The target was a protein containing a peptidase S24/S26A/S26B/S26C domain, and the binder was a 126-residue nanobody. The binding site lay mostly on the target's loops and short helices.

Target sequence: MDSRILKVKIKGDSMWPTFNDGDVITCEHYDGQSVSVGDLVVFAHPFKSDVTCVKRVKSLTEKGYFVEGDNPDPLASEDSHNFGPVSKDAISAFKKE

Starting nanobody: QVQLVESGGGLVQAGGSLRLSCAVSGRTSGIRLMGWFRQAPGKEREFVATIDVDFDYPLYADSVKGRFTISRDTAKNMVFLQMNSLKIEDTALYYCAVAVLRRRSPLSPPKYDAYWGQGTQVTVSS

In silico complex, binder last:
């Protein structure tokens, strides 16, 4: 069933050097699957309309997934340091890594 | 559907304090996050502080940690930013914002609707 697979276009540098601006990655639709540390999650930015975030799960919490961008520059990423762990009901897609 | 009204901005000397307030009204159910952001002239709007409304879990930008405190009055639907030890670089237009998590239909991805206040000016002089 092709509805479980989607392509996500990377914008910006938050996942550098793993992904560059303009890269396309393949993700699975999130439907409550188990997501582990090191996996990628896709979710809408809480405060920027029409911005979709792709971040790496760094830890599991009772409130959701604590996520960060891969870019070591702290100015390159908006992540769980800005808006807290991402709750499961806010995730649209994921990628096992 | 959600209205935000900020107050408490003004002119203050470096080292001083201000307290910003934000009254939140309208359809407030479903708010997941509340926060304060700021924009200095010629710069992009930047994160200052957020709080998770279900768990009272505050987060701060590194530049304001230890000086600023976000808090809520849940009975009055208000959010506050106490700003102490103000610096010239804190000069900016400060915005209150809330994020409401919605799913438009069972088949749609979840999305946030963000609502913003008009901003209140904070000017820190030497």
């Amino acid at each position: 069933m092709d509805s479980r697979i989607l392509k996500v276009k990377i914008k910006g540098d938050s996942m550098w050097p793993t992904f560059n601006d303009g890269d396309v990655i393949t993700c699975e639709h999130y439907d409550g699957q188990s997501v582990s540390v090191g996996d990628l999650v896709v979710f809408a930015h809480p405060f920027k309309s029409d911005v979709t975030c792709v971040k790496r799960v760094k830890s599991l919490t009772e409130k959701g997934y604590f996520v960060e961008g891969d870019n070591p520059d702290p100015l390159a990423s908006e992540d769980s340091h800005n808006f807290g762990p991402v709750s499961k009901d806010a995730i649209s897609a994921f990628k096992k890594e | 559907q959600v209205q935000l009204v900020e107050s408490g901005g003004g002119l203050v000397q470096a080292g001083g304090s201000l307290r910003l307030s934000c009254a939140v009204s309208g359809r407030t159910s479903g708010i997941r996050l509340m926060g304060w952001f700021r924009q200095a002239p010629g710069k992009e709007r930047e994160f200052v502080a957020t709080i998770d409304v279900d768990f009272d879990y505050p987060l701060y930008a590194d530049s304001v940690k230890g000086r600023f405190t976000i808090s809520r009055d849940t009975a009055k639907n208000m959010v506050f930013l106490q700003m102490n030890s103000l610096k010239i670089e804190d000069t900016a237009l400060y915005y209150c914002a809330v994020a409401v998590l919605r799913r438009r239909s069972p088949l749609s991805p979840p999305k946030y609707d963000a609502y913003w206040g008009q901003g209140t000016q904070v000017t820190v002089s030497s």

Numbering runs sequentially along each chain, not by an antibody scheme. All structures and binding outcomes here were computed, and none was measured.

Target P46 and F47 formed a hydrophobic patch, with the F47 ring surrounded by binder L33, F37, T50, A97, A99, A114 and W116. Of the binder's three recognition loops, CDR1 also reached target S87 and D89, CDR2 met target K63 and the stretch from H81 to P85, and CDR3 covered target D89 to S92. This nanobody was the first baseline, meaning the best design so far, on which new edits were made.

## Design 1

The predicted effect of V98A+P110A+Y112F on binding was strongly negative. Binder V98 had grazed target F47, P110 had rested on target D89 to S92, and Y112 on target A44, P46 and A90. The variant could not be placed reliably, leaving its new contacts unknown. Losing the rigid proline may have loosened CDR3, but no edit was tested alone.

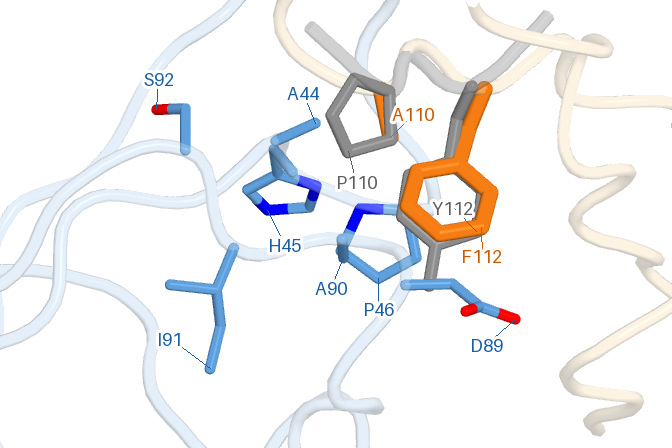
Binder Y112F and P110A near target A44, P46 and D89 to S92, with old side chains gray, new ones orange and target residues blue. Only one of the repeated predictions is pictured each time, with dashes for its possible hydrogen bonds; the text follows the consensus of the predictions, so the two can differ.

## Design 2

Built from the same baseline, R32H+A99F+P110W was predicted to be a far weaker binder. Binder R32 had made a hydrogen bond to target S87 and a salt bridge with D89, while A99 had sat against target P46 and F47. No dependable complex emerged. Large rings at binder positions 99 and 110 may have crowded surfaces that had accommodated compact residues.

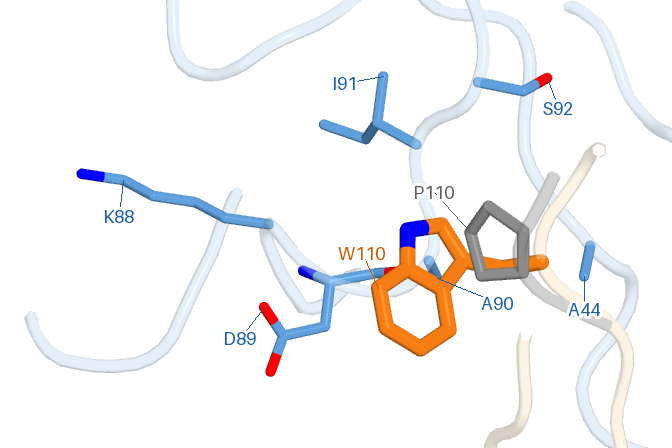
Binder P110W beside target A44 and K88 to S92.

## Design 3

With A99F+P110Y+Y112F, the nanobody was expected to bind much more loosely. The original residues had together covered target P46, F47 and the region around A90, and their replacements could not be located with confidence. Binder R32 was intact this time, so CDR3 edits sufficed for the loss, perhaps through excess bulk.

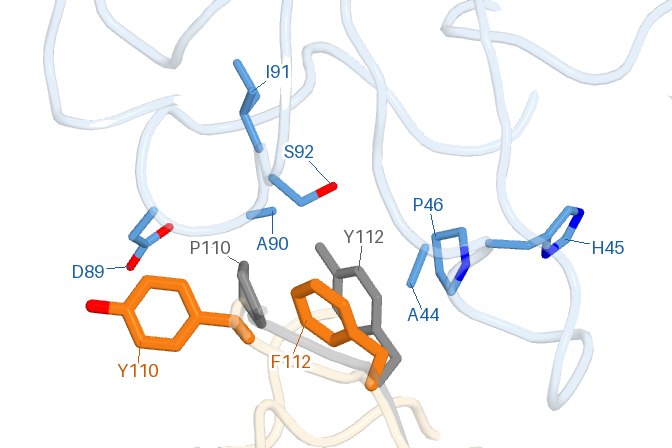
Binder P110Y and Y112F, overlaid on the baseline pose, near target A44, P46 and A90.

## Design 4

Relative to the baseline, L33R+A97L+P110I greatly weakened the modelled association. Binder L33 had nestled against target P46, F47 and F83, A97 against target F47, and P110 along target D89 to S92. The new arrangement was uncertain. Burying a charge among hydrophobic groups is costly, which makes the arginine one plausible cause.

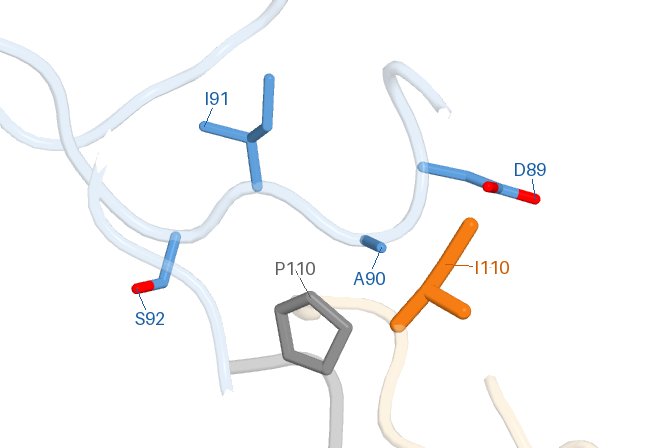
Binder P110I, overlaid on the baseline pose, beside target D89 to S92.

## Design 5

The computed effect of M34V+D113E on binding was about neutral. Neither original residue had held a persistent target contact, and of the replacements only the longer glutamate brushed target P46. Elsewhere, binder D54 gained contact with target K63, binder K111 met target A44, and binder Y112 hydrogen-bonded to the target S87 backbone. Binder P110, however, left target A90, I91 and S92. These gains and losses may have cancelled, and the edits were not kept.

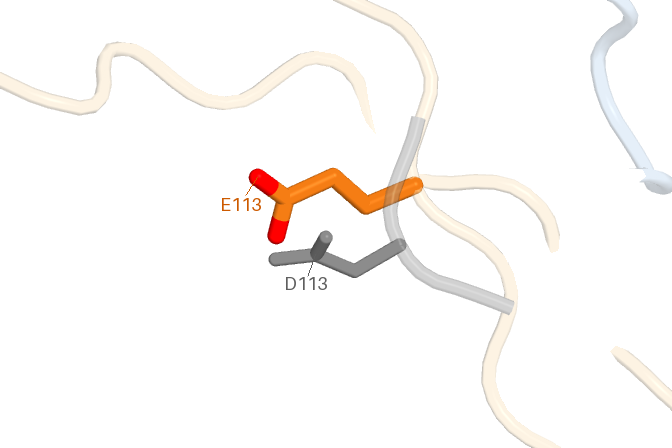
Binder D113E, with no target residue near enough to draw.

## Design 6

The R32S+L101D+P109I variant was a much weaker binder in the prediction, with no trustworthy placement. It removed the arginine paired with target D89 and a proline that had skimmed target S92. Binder L101 had lain against target D89 and A90, so an aspartate there may have been repelled by the like charge of D89.

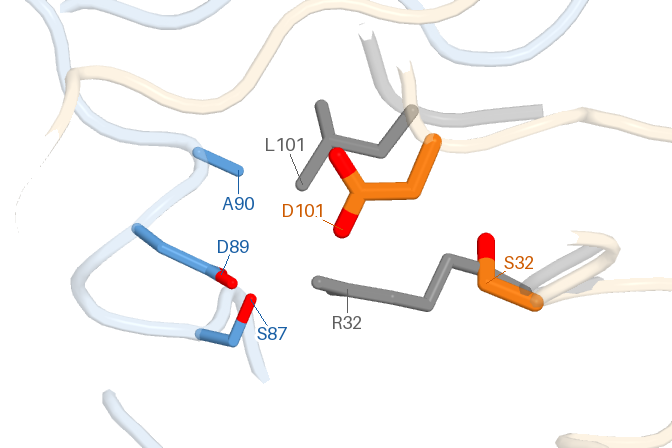
Binder R32S and L101D, overlaid on the baseline pose, near target S87, D89 and A90.

## Design 7

Once L33D+A97V was introduced, predicted binding became far looser. Both original residues had touched target F47, and the new contacts were unresolved. Aspartate is strongly hydrated and probably suited this nonpolar patch poorly, while the branched valine may have crowded the ring.

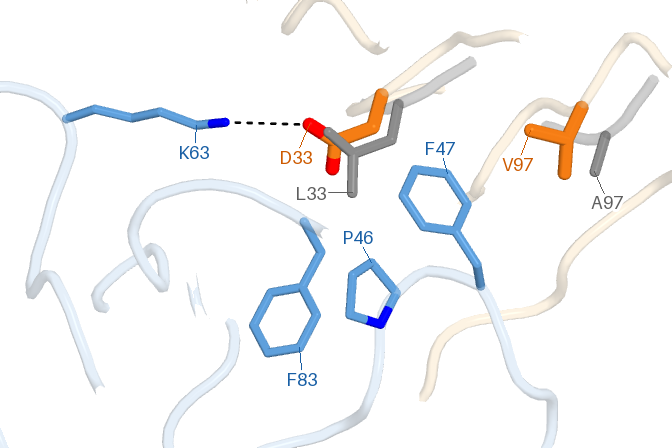
Binder L33D and A97V near target P46, F47, K63 and F83.

## Design 8

Against the baseline, F55L+Y57Q+A99Y sharply weakened the computed association. Binder F55 had leaned on target K63, and Y57 on target P85. The edits removed both rings and added one where a small alanine had faced target P46 and F47. Without a reliable structure, lost CDR2 packing could not be distinguished from crowding in CDR3.

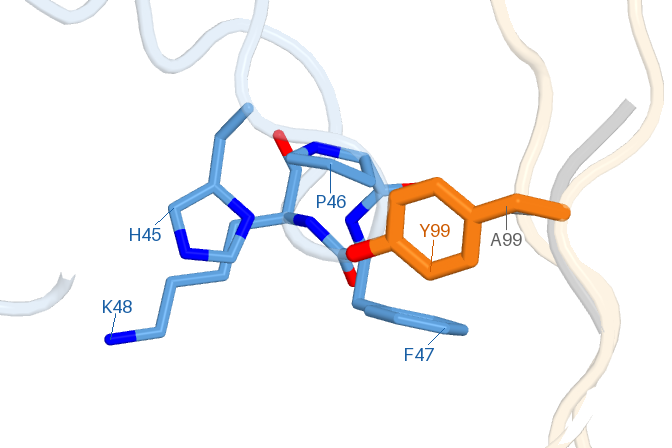
Binder A99Y, overlaid on the baseline pose, beside target H45 to K48.

## Design 9

L33V+F55L+L101I had a strongly negative effect on predicted binding. These positions had met the target's hydrophobic patch, K63, and D89 and A90, respectively. Every replacement was still hydrophobic, yet no convincing complex formed, suggesting that side-chain length and shape mattered too.

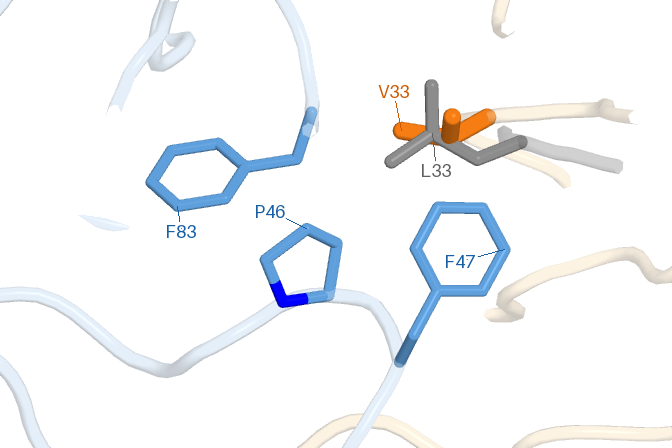
Binder L33V beside target P46, F47 and F83.

## Design 10

The L33A+Y112R variant was modelled as a far weaker binder, and its position on the target was unclear. Both original side chains had touched target P46. Alanine probably left part of the patch uncovered, while arginine brought a flexible, charged chain to where a ring had met target A44, P46 and A90.

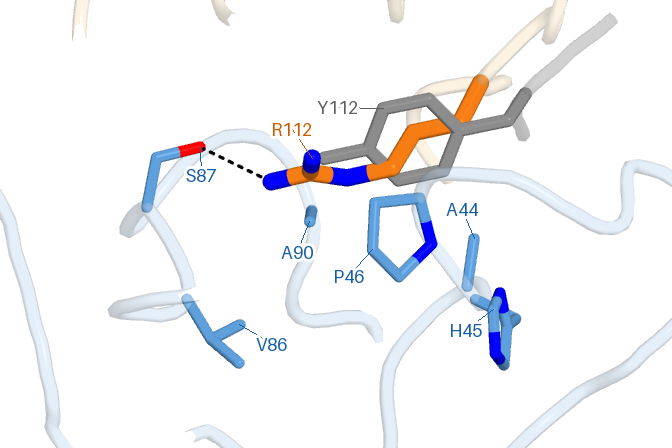
Binder Y112R near target A44, P46, V86, S87 and A90.

## Design 11

Carrying L33F+Y57M+L101I, the nanobody was predicted to hold the target much more loosely. The edits altered its contacts with the target's hydrophobic patch, P85, and D89 and A90, and no clear geometry replaced them. Phenylalanine can pack well with other rings, but may have been too bulky beside target F47 and F83. The other edits could also have been responsible.

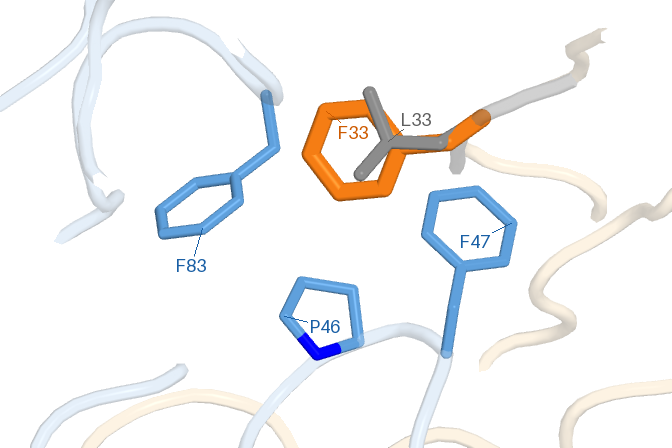
Binder L33F, overlaid on the baseline pose, near target P46, F47 and F83.

## Design 12

Compared with the baseline, T50Q+A97F greatly weakened the expected association. Both original residues had bordered target F47, and binder T50 had also hydrogen-bonded to the target N82 backbone. The new contacts were uncertain, but larger side chains could have taken the ring's space and disrupted that bond.

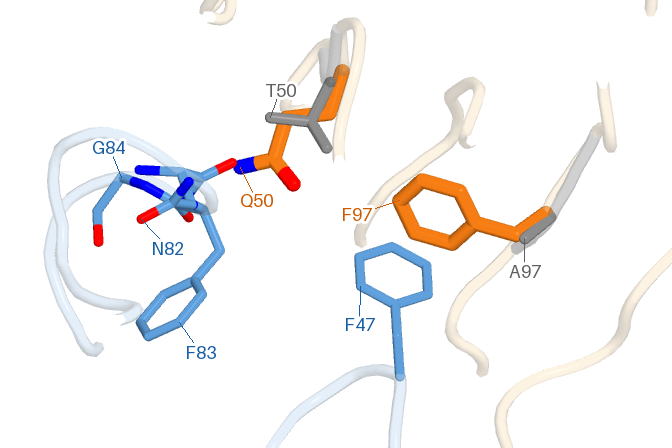
Binder T50Q and A97F, overlaid on the baseline pose, near target F47 and N82 to G84.

## Design 13

The modelled effect of P110A+Y112L on binding was heavily negative, and docking was unreliable. As in design 1, the proline along target D89 to S92 changed together with the tyrosine spanning target P46 and A90. At least one of the pair evidently mattered, whether for packing or for loop shape.

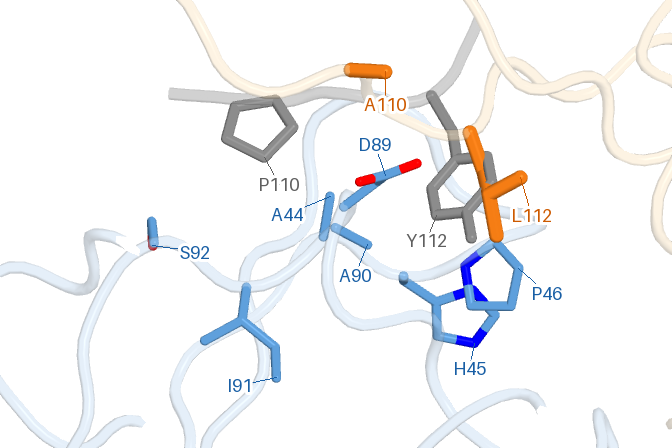
Binder P110A and Y112L near target A44, P46 and D89 to S92.

## Design 14

The R32L+L33W+Y112M variant was computed to be much the weaker binder, with no well-defined complex. Leucine could not reproduce the arginine's polar bonds to target S87 and D89. Tryptophan may also have overfilled the space by target F47, while methionine removed a ring from beside target P46.

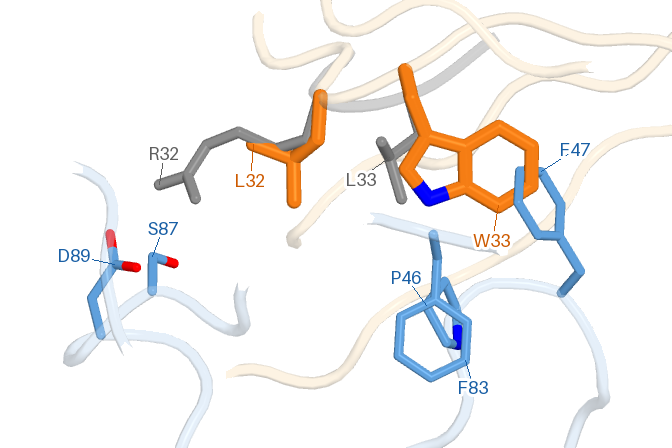
Binder L33W and R32L, overlaid on the baseline pose, near target P46, F47, F83, S87 and D89.

## Design 15

With V53A+A99S+D113E, the nanobody was predicted to bind more tightly, and this became the baseline. Binder S99 kept the alanine's packing against target P46 and F47 and added a hydrogen bond to the P46 backbone. Binder E113 lightly touched target P46 and S49, while position 53 had no lasting contact before or after.

The shifts at binder P110, K111 and Y112 seen in design 5 recurred, and binder A114 gained a backbone hydrogen bond to target S49. Because design 5 had included D113E without benefit, serine was a plausible source of the gain, supplying a hydroxyl with little extra bulk. No variant isolated it, however.

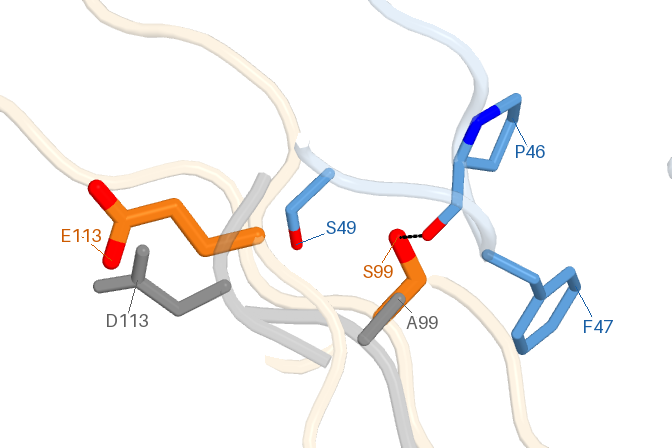
Binder A99S and D113E near target P46, F47 and S49.

## Design 16

Relative to the new baseline, L33P+L59F+V98L severely weakened the predicted association. Binder L33 and L59 had both contacted target F83, and V98 had just reached target F47. The variant's placement was doubtful. Proline may have distorted the CDR1 backbone, or the two larger residues may have fitted poorly.

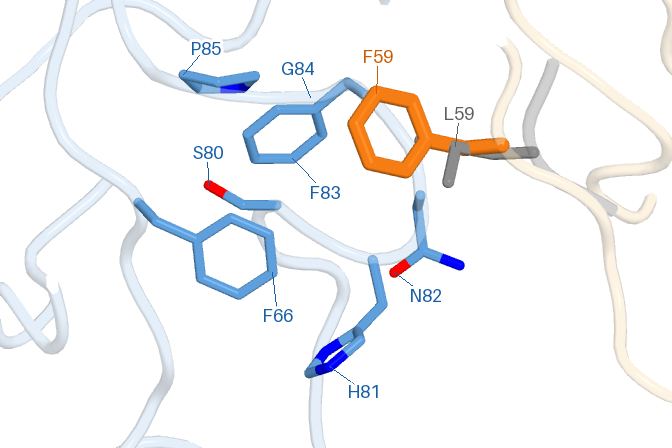
Binder L59F near target F66 and S80 to P85.

## Design 17

The expected effect of D52Y+S99R+L101T on binding was strongly negative, and the new contacts could not be established. Binder D52 had brushed target K63, and L101 had rested on target A90. Arginine replaced the small serine bonded to the target P46 backbone and probably lacked room, as suspected for the rings tried there.

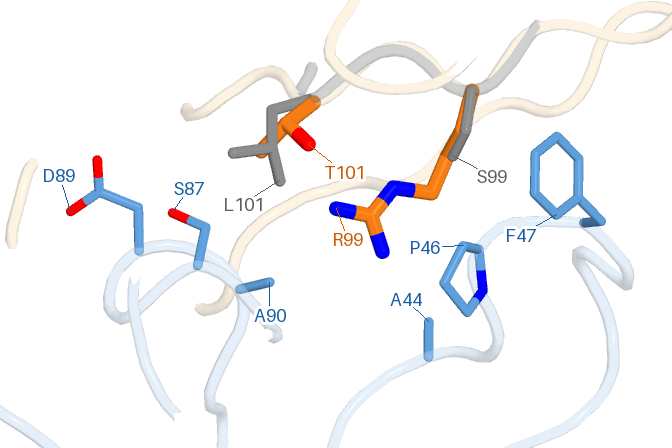
Binder S99R and L101T, overlaid on the baseline pose, near target P46, F47, D89 and A90.

## Design 18

Built from design 15, R32S+M34V was predicted to be the stronger binder and became the baseline. Binder R32 had by then retained only its hydrogen bond to target S87, and S32 held no persistent contact. Binder V34 newly grazed target F47, while L33 lost target F83 and P110 lost target D89.

These contacts did not explain the gain. They did show that the arginine was dispensable here, although R32S had been part of a large loss in design 6 and M34V part of a neutral pair in design 5.

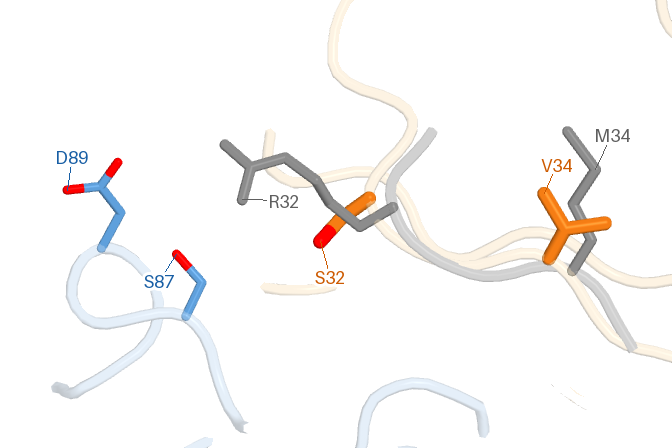
Binder R32S and M34V with target S87 and D89.

## Design 19

Once T50Y+L59Q was added, modelled binding was far looser, and the edits were dropped. Binder T50 had contacted target F47 and bonded to the N82 backbone, while L59 had covered target F83. No credible arrangement emerged. Tyrosine may have been too large, as glutamine perhaps was in design 12, and a polar residue at binder position 59 may have suited target F83 poorly.

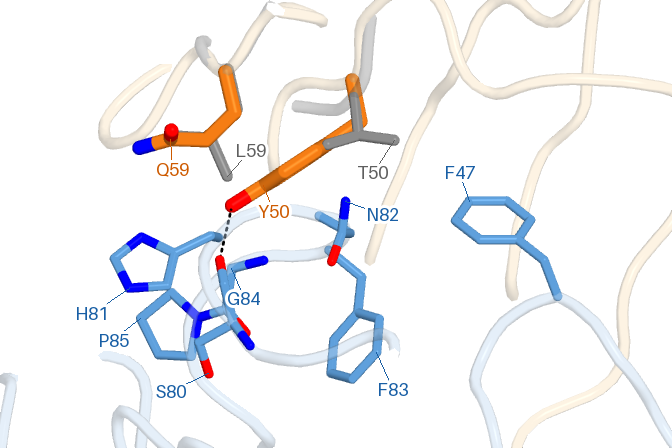
Binder T50Y and L59Q near target F47 and S80 to P85.

## What the predictions favored

The best design was design 18, which carried R32S+M34V+V53A+A99S+D113E. It was predicted to bind far better than the start, and its interface was modelled with confidence.

Final nanobody: QVQLVESGGGLVQAGGSLRLSCAVSGRTSGISLVGWFRQAPGKEREFVATIDADFDYPLYADSVKGRFTISRDTAKNMVFLQMNSLKIEDTALYYCAVSVLRRRSPLSPPKYEAYWGQGTQVTVSS

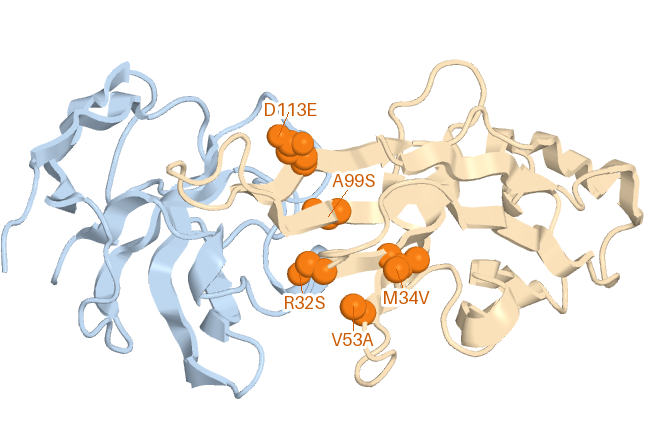
The whole final complex, with the target pale blue, the binder pale orange and side chains that differ from the start as orange spheres.

Above all, the predictions favored a close-fitting pocket around target P46 and F47. Binder L33, F37, Y112 and W116 supplied large hydrophobic surfaces, while T50, A97, S99 and A114 stayed small. Hydroxyl-bearing side chains suited the nearby target backbone, with binder T50, S99 and Y112 bonding to target N82, P46 and S87, respectively.

Around this core, binder L59 covered target F83, binder F47 met target N82, and binder L101 lay on target D89 and A90. Acidic residues suited target K63, which formed salt bridges with binder D52, D54 and D56 in the final model, while binder Y57 hydrogen-bonded to target E62.

Because edits always came in groups, the cautions for individual binder positions remained inferences. The predictions favored keeping L33, L101, P110 and Y112, with the proline perhaps serving loop shape, since its target contacts faded. They disfavored enlarging T50 or A97 and placing a bulky side chain at position 99, where a small residue able to donate a hydrogen bond appeared to fit best.